Designing a minibinder for the sulfurtransferase TusE homolog

This site on the sulfurtransferase TusE homolog poses a mixed chemical problem. Isoleucines and a tyrosine offer a greasy, largely helical surface, but among them stand arginine and lysines, whose positive charges are costly to bury without a partner.

Target sequence: MTMEAVIANRPVEVNEQGYLLDMNQWDKEIARGIALEEGIELTDRHFEVLNYLRKEQESGTALSIRRVGKSGVVDIKEFYALFPEGPLKKASRIAGIPKPASCI

Starting binder, 91 residues: SLDYKNLENFGVVDLIYAVFDVLDDMEENGASKELFRQAARAQRKLLKLLAAEVKNPAAAEDEEHQKRRRAVGRELQRIIRDYKKWLKENQ

Predicted complex (target, then binder):
Amino acid sequence: MTMEAVIANRPVEVNEQGYLLDMNQWDKEIARGIALEEGIELTDRHFEVLNYLRKEQESGTALSIRRVGKSGVVDIKEFYALFPEGPLKKASRIAGIPKPASCI
Amino acid sequence: SLDYKNLENFGVVDLIYAVFDVLDDMEENGASKELFRQAARAQRKLLKLLAAEVKNPAAAEDEEHQKRRRAVGRELQRIIRDYKKWLKENQ
């Protein structure tokens, strides 16, 4: 189901769970708008992780907390600090990429 | 293979990677739902301990926190032992 949401004063298309339907709708202001809904203030460090996730998604790599923690970009402890309580789901939504197949 | 020893002495992050290895191995070998459920429960306990350490780094030195961490380590050690027995009997 396609829904329209207003994020950062712009209309975007999301699914029922609030994930962007098109990665190309994304920029830093959209990311900050989604993060605000999650109670997260994005820093440069957050964007380093978000950009990593977007690059992995673009190359078709399956994402998991284990893979992220072993990436060399961020370890598991920092990943949970940046995106508390369900970091992969939150980070994927904020990164404007699809909901991860692995629920963790 | 799952050659983990003395898991009660592992820190929370090391235990999380150990339980990831267990869950991956169980999925690959089609372990019973009961075994998978036990490992998933241990994982959830470890993630709660991690969340506590993220919120307050000093939590890692708290006596009750350490008791819970060691208990999950022993639990994971037992899960691995039971899983290896299951593998012998089902392969």

Each round makes substitutions in the baseline, the best design so far. All structures and outcomes here are computed predictions, untested by experiment.

1. Problem: After p.Phe20Met/p.Asp21Trp/p.Leu50Glu, how well does this binder bind? Solution: Probably far less well than before, so the baseline stays. In the binder's first helix, Phe20 lies against target Ile65, Arg66, Ile76 and Ile104, and Asp21 pairs with target Arg66. Its second helix sets Leu50 against target Lys77 and Tyr80. The variant cannot be placed reliably, perhaps because it disturbs both hydrophobic packing and charge pairing.

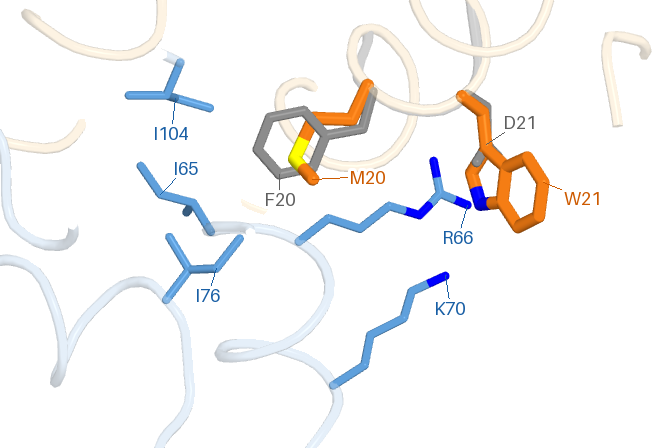
Binder p.Phe20Met/p.Asp21Trp is overlaid on the earlier pose, old side chains gray and new ones orange, with target Ile65, Arg66, Ile76 and Ile104 in blue. Only one of the repeated predictions is pictured each time, with dashes for its possible hydrogen bonds; the text goes by what most predictions agree on, which may be fewer bonds.

2. Problem: What happens to binding in the p.Val54Ala/p.Asn56Asp variant? Solution: It likely goes up, and both substitutions enter the baseline. Binder Ala54, in the second helix, meets target Tyr80 and Ala81 as valine does, while loop position 56 has no lasting contact either way. Binder Leu47 newly reaches target Ile104, which may help, but neither substitution can be credited alone.

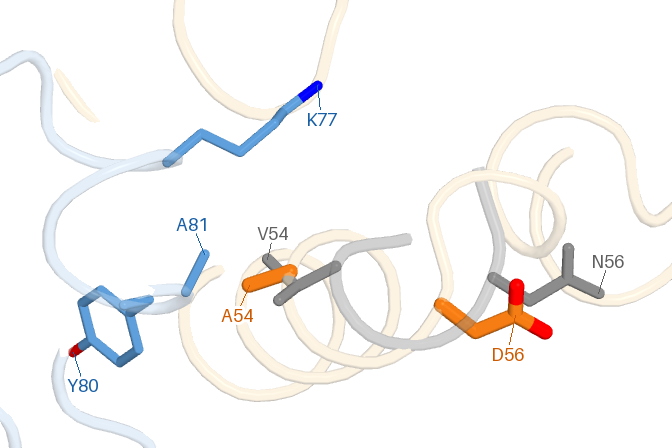
Binder p.Val54Ala/p.Asn56Asp appears with target Lys77, Tyr80 and Ala81.

3. Problem: Is there any binding benefit from p.Leu50Asp/p.Ala51Leu? Solution: None. It is a large predicted liability and is dropped. Baseline Leu50 covers target Ile76, Lys77 and Tyr80, and binder Ala51 grazes that tyrosine. No dependable complex emerges; a carboxylate may suit this greasy patch poorly, and the added leucine may crowd it.

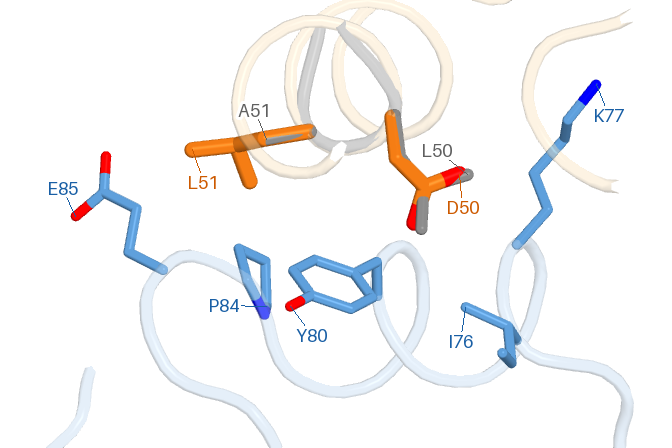
Binder p.Leu50Asp/p.Ala51Leu is overlaid on the earlier pose beside target Ile76, Lys77 and Tyr80.

4. Problem: After p.Asp24Glu, how well does this binder bind? Solution: Probably less well, so aspartate stays. Either acid bridges from the binder's first helix to target Arg66, but binder Leu47 loses target Ile104. The extra methylene may preserve the salt bridge at the expense of packing elsewhere.

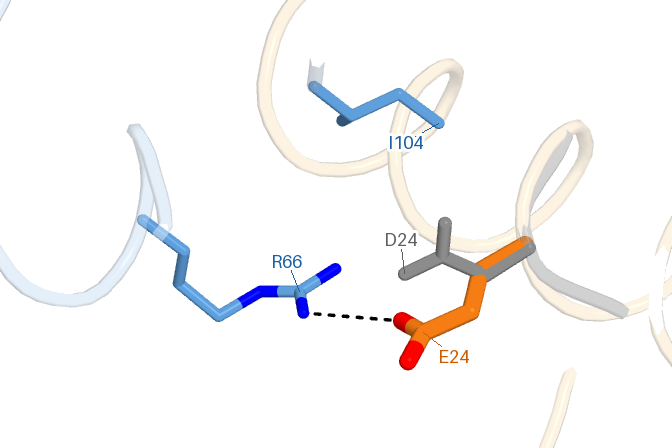
Binder p.Asp24Glu appears with target Arg66 and Ile104, the old binder overlaid on the new pose.

5. Problem: What happens to binding in the p.Tyr17Leu/p.Leu47Ile/p.Ala51Tyr variant? Solution: It likely falls sharply, and the baseline holds. Binder Tyr17, in the first helix, hydrogen-bonds to the backbone of target Gly69 and rests on target Lys70 and Ile76. Binder Leu47 and, faintly, Ala51 touch target Tyr80. The variant's placement is uncertain; the missing hydroxyl or altered shapes on the second helix could be responsible.

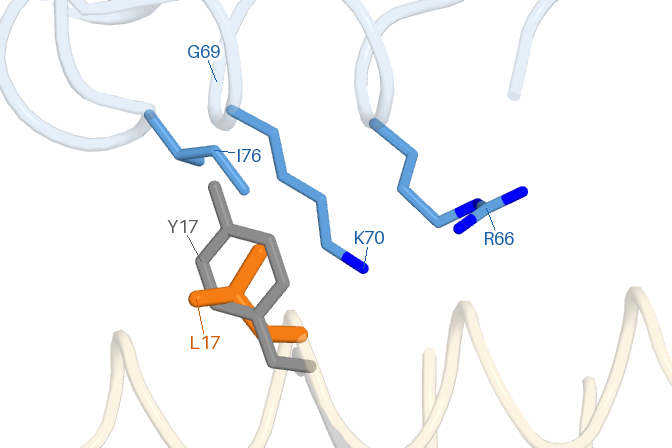
Binder p.Tyr17Leu appears with target Gly69, Lys70 and Ile76.

6. Problem: Is there any binding benefit from p.Leu50Pro/p.Glu53Asp? Solution: None. A heavy loss is predicted, and the pair is discarded. Baseline Leu50 supplies packing and Glu53 forms a salt bridge with target Lys77, whereas the variant has no convincing docking arrangement. Proline may disrupt the second helix, and aspartate has a shorter reach.

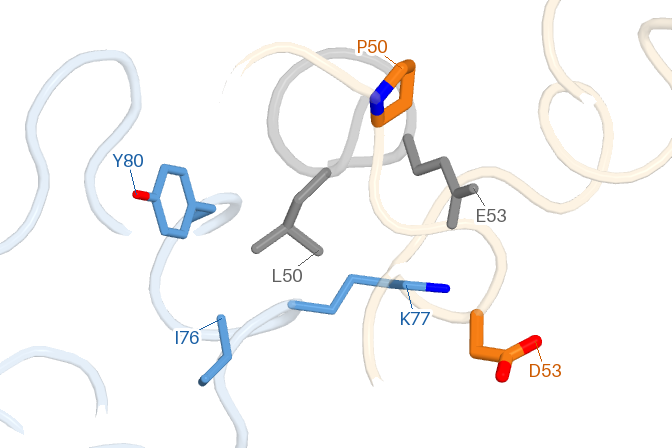
Binder p.Leu50Pro/p.Glu53Asp is overlaid on the earlier pose beside target Ile76, Lys77 and Tyr80.

7. Problem: After p.Tyr17Val/p.Phe20Asp/p.Leu50Glu, how well does this binder bind? Solution: Probably far less well, leaving the baseline unchanged. The binder sits differently. Its residue 17 leaves the target's Gly69 region for Cys103 and Ile104, its residue 20 trades target Arg66 for a hydrogen bond and packing with Tyr80, and its residue 50 keeps only target Ile76. Replacing two hydrophobic groups with acids plausibly undermines the original fit.

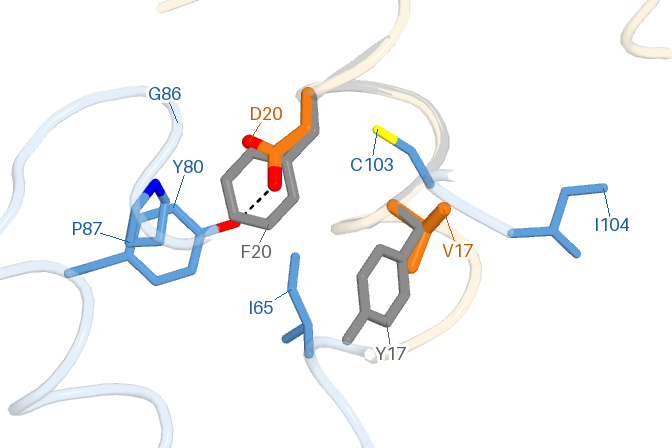
Binder p.Tyr17Val/p.Phe20Asp appears with target Tyr80, Cys103 and Ile104, the old binder overlaid on the new pose.

8. Problem: What happens to binding in the p.Tyr17Met/p.Glu53Arg/p.Ala54Gln variant? Solution: It likely drops steeply, so nothing is kept. Without a trustworthy pose, reasons are tentative. Methionine cannot reproduce binder Tyr17's hydrogen bond, arginine replaces the acidic partner of target Lys77 with a like charge, and glutamine adds polar bulk beside target Tyr80 and Ala81.

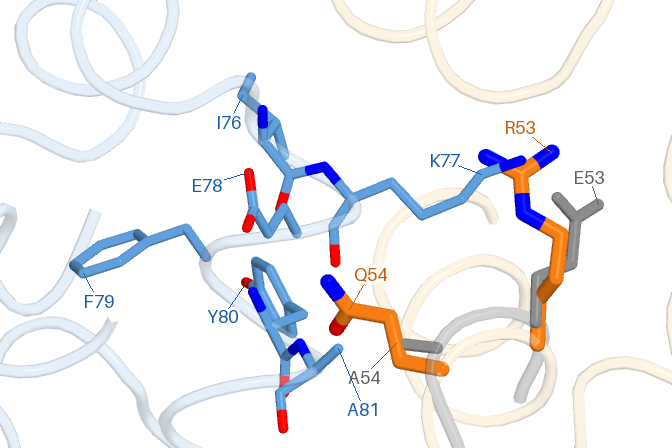
Binder p.Glu53Arg/p.Ala54Gln is overlaid on the earlier pose beside target Lys77, Tyr80 and Ala81.

9. Problem: Is there any binding benefit from p.Asp24Trp? Solution: None. It is a severe predicted liability and is rejected. Tryptophan cannot supply aspartate's salt bridge to target Arg66, and the binder finds no clear position. Lost charge, added bulk or both may explain this.

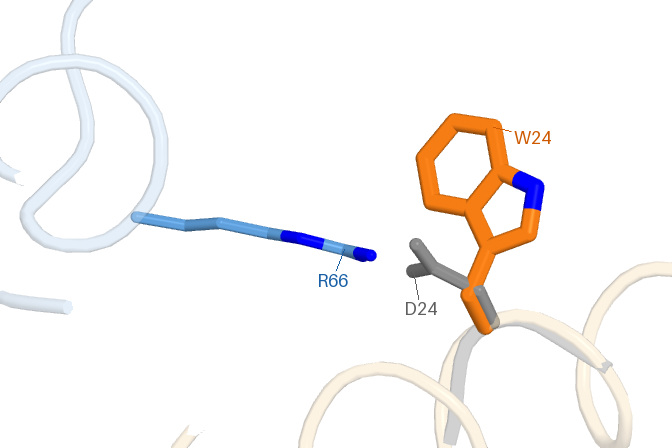
Binder p.Asp24Trp is overlaid on the earlier pose beside target Arg66.

10. Problem: After p.Tyr17Phe/p.Asp21Gln/p.Ala51Val, how well does this binder bind? Solution: Probably less well, and the baseline stands. The binder shifts: its Phe17 lacks tyrosine's steady contacts, its Gln21 hydrogen-bonds to target Lys70 instead of pairing with Arg66, and its Val51 leans on target Tyr80. The first helix gains contacts elsewhere, but the second loses ties to target Lys77 and Ile104. The losses apparently outweigh the gains.

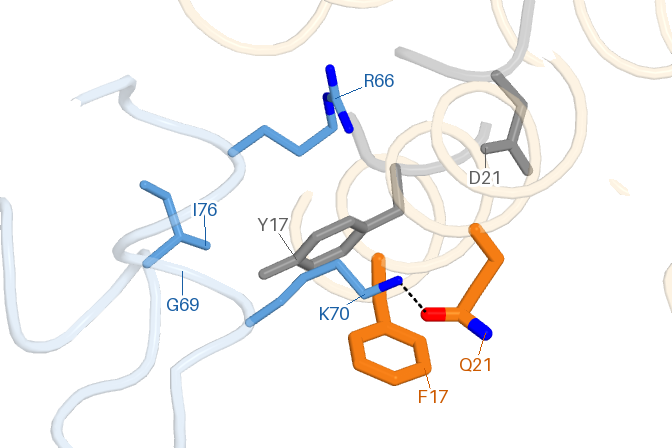
Binder p.Tyr17Phe/p.Asp21Gln appears with target Arg66, Gly69 and Lys70.

11. Problem: What happens to binding in the p.Tyr17Arg variant? Solution: It likely rises greatly, giving a new baseline. Binder Arg17 gives up tyrosine's hydrogen bond and packing, and merely brushes target Asp75. As the pose shifts, binder Phe20 gains target Gly69 and Lys70, and binder Asp21 pairs with that lysine, while the second helix loses contacts with target Lys77 and Tyr80. The benefit may come from this repositioning, since arginine's own contacts do not explain it.

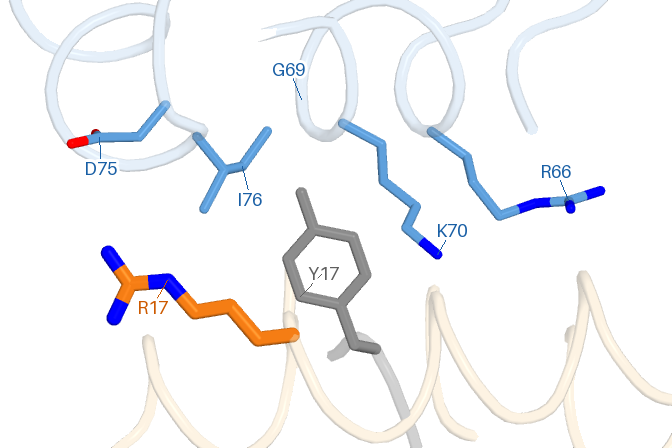
Binder p.Tyr17Arg appears with target Gly69, Lys70 and Asp75.

12. Problem: Is there any binding benefit from p.Asp24Trp/p.Ala51Leu? Solution: None. The expected harm is large, and neither is retained. Baseline Asp24 now bridges to both target Arg66 and Lys70, while binder Ala51 nestles against target Tyr80. The variant has no reliable pose, consistent with the effect of tryptophan alone, so leucine's share is unknown.

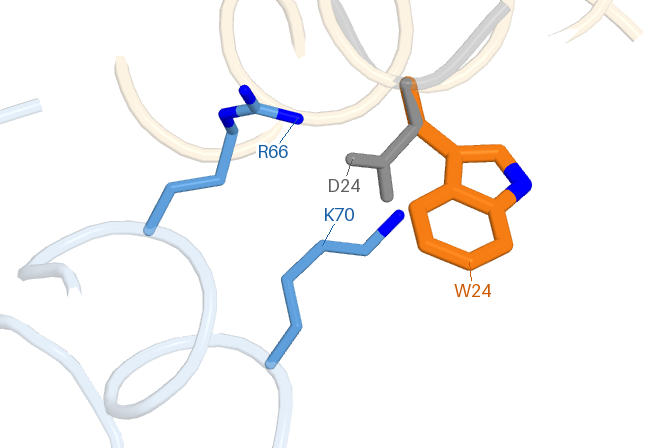
Binder p.Asp24Trp is overlaid on the earlier pose beside target Arg66 and Lys70.

13. Problem: After p.Arg17Tyr/p.Asp21Asn/p.Ala54Val, how well does this binder bind? Solution: Probably better than before, and all three are carried forward. Restored binder Tyr17 hydrogen-bonds to the target backbone at Gly69 and Ile76. Binder Asn21 holds target Lys70 by a hydrogen bond in place of a salt bridge. Binder Val54 fits against target Tyr80 and Ala81, where alanine scarcely reaches, and binder Leu50 regains target Lys77. The combination may let both helices engage well at once.

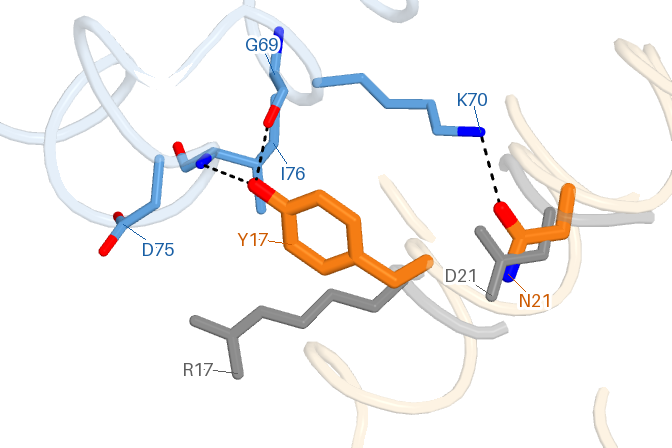
Binder p.Arg17Tyr/p.Asp21Asn appears with target Gly69, Lys70 and Ile76.

14. Problem: What happens to binding in the p.Gln43Met variant? Solution: It likely stays put, as does the baseline. Gln43, in the binder's second helix, skims target Arg66 and Ile104. Methionine settles against that isoleucine, but binder Phe20 loses target Ile76, so the effects may cancel.

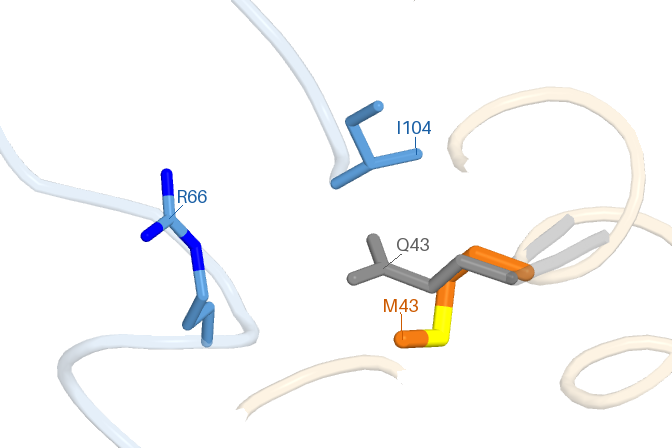
Binder p.Gln43Met appears with target Arg66 and Ile104.

15. Problem: Is there any binding benefit from p.Lys88Arg? Solution: No benefit and no harm are predicted, so lysine remains. This swap in the binder's fourth helix preserves charge, and neither side chain steadily touches the target.

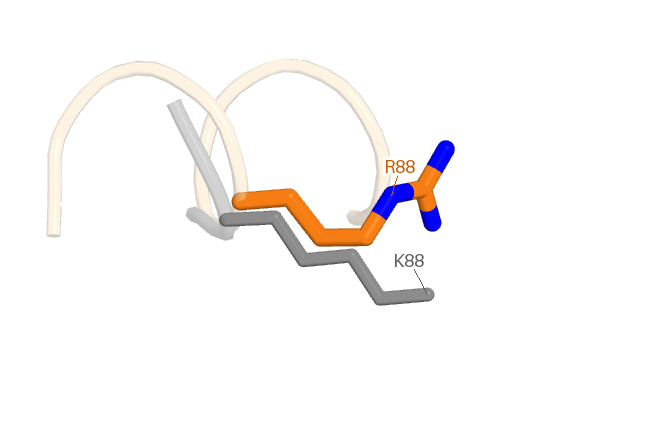
Binder p.Lys88Arg appears with no target residue close enough to draw.

16. Problem: After p.Phe20Tyr/p.Asp24Lys/p.Phe36Ala, how well does this binder bind? Solution: Probably far less well, and the baseline is kept. No credible pose emerges. Lysine may repel target Arg66 and Lys70, the partners of binder Asp24, and a hydroxyl may fit poorly where binder Phe20 meets target Ile65 and Ile76. Binder Phe36, in the second helix, hardly reaches target Arg66 but might support the fold.

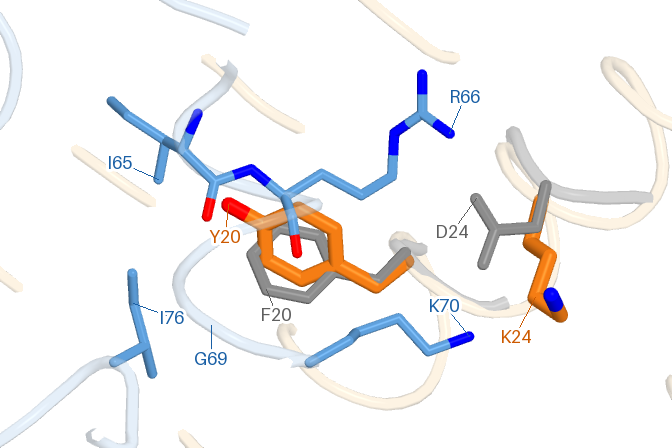
Binder p.Phe20Tyr/p.Asp24Lys is overlaid on the earlier pose beside target Ile65, Arg66, Lys70 and Ile76.

17. Problem: What happens to binding in the p.Asp3Asn/p.Glu28Lys/p.Glu64Ala variant? Solution: It likely stays about level, and the substitutions are not adopted. These binder positions lie in a loop, the first helix and the fourth helix, respectively. None has a persistent target contact before or after, which probably explains why their charges matter little.

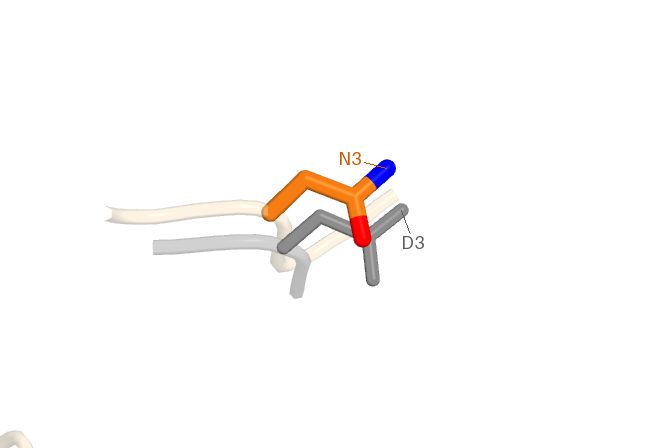
Binder p.Asp3Asn appears with no target residue close enough to draw.

The best design comes from round 13: SLDYKNLENFGVVDLIYAVFNVLDDMEENGASKELFRQAARAQRKLLKLLAAEVKDPAAAEDEEHQKRRRAVGRELQRIIRDYKKWLKENQ

Its interface is modelled with confidence, and it is predicted to bind far better than the start. Because binder positions 17 and 54 revert, it differs only by p.Asp21Asn/p.Asn56Asp, neither of which is tested alone.

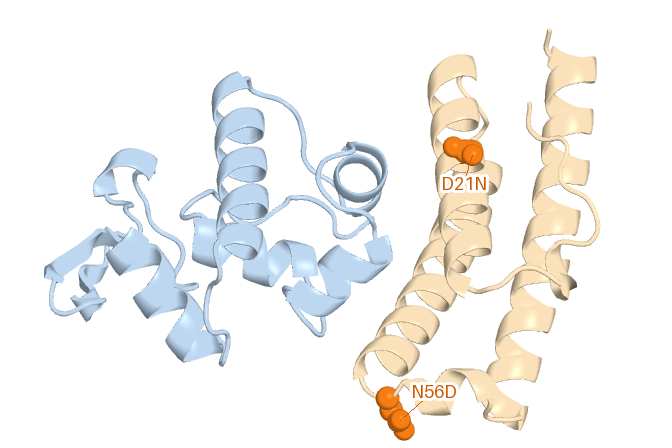
The whole final complex shows the target in pale blue and the binder in pale orange, with side chains that differ from the start as orange spheres.

For this target, the predictions favor a hydrophobic center with polar edges. Binder Phe20, Leu47 and Leu50 cover the target patch around Ile65, Ile76 and Tyr80, flanked by compact nonpolar residues at binder positions 51 and 54. At the edges, binder Asp24 pairs with target Arg66 and Lys70, supported by binder Glu27 and Asn21, and binder Lys55 pairs with target Glu85. Binder Tyr17 offers packing and backbone hydrogen bonds, although arginine also fares well there in a shifted pose.

The clearest predicted preference is for a short acid at binder position 24, where even glutamate is unfavorable and tryptophan much more so. The predictions also argue against acids or proline at binder position 50, bulky residues at 51 and replacing Phe20, though those warnings rest on combined substitutions.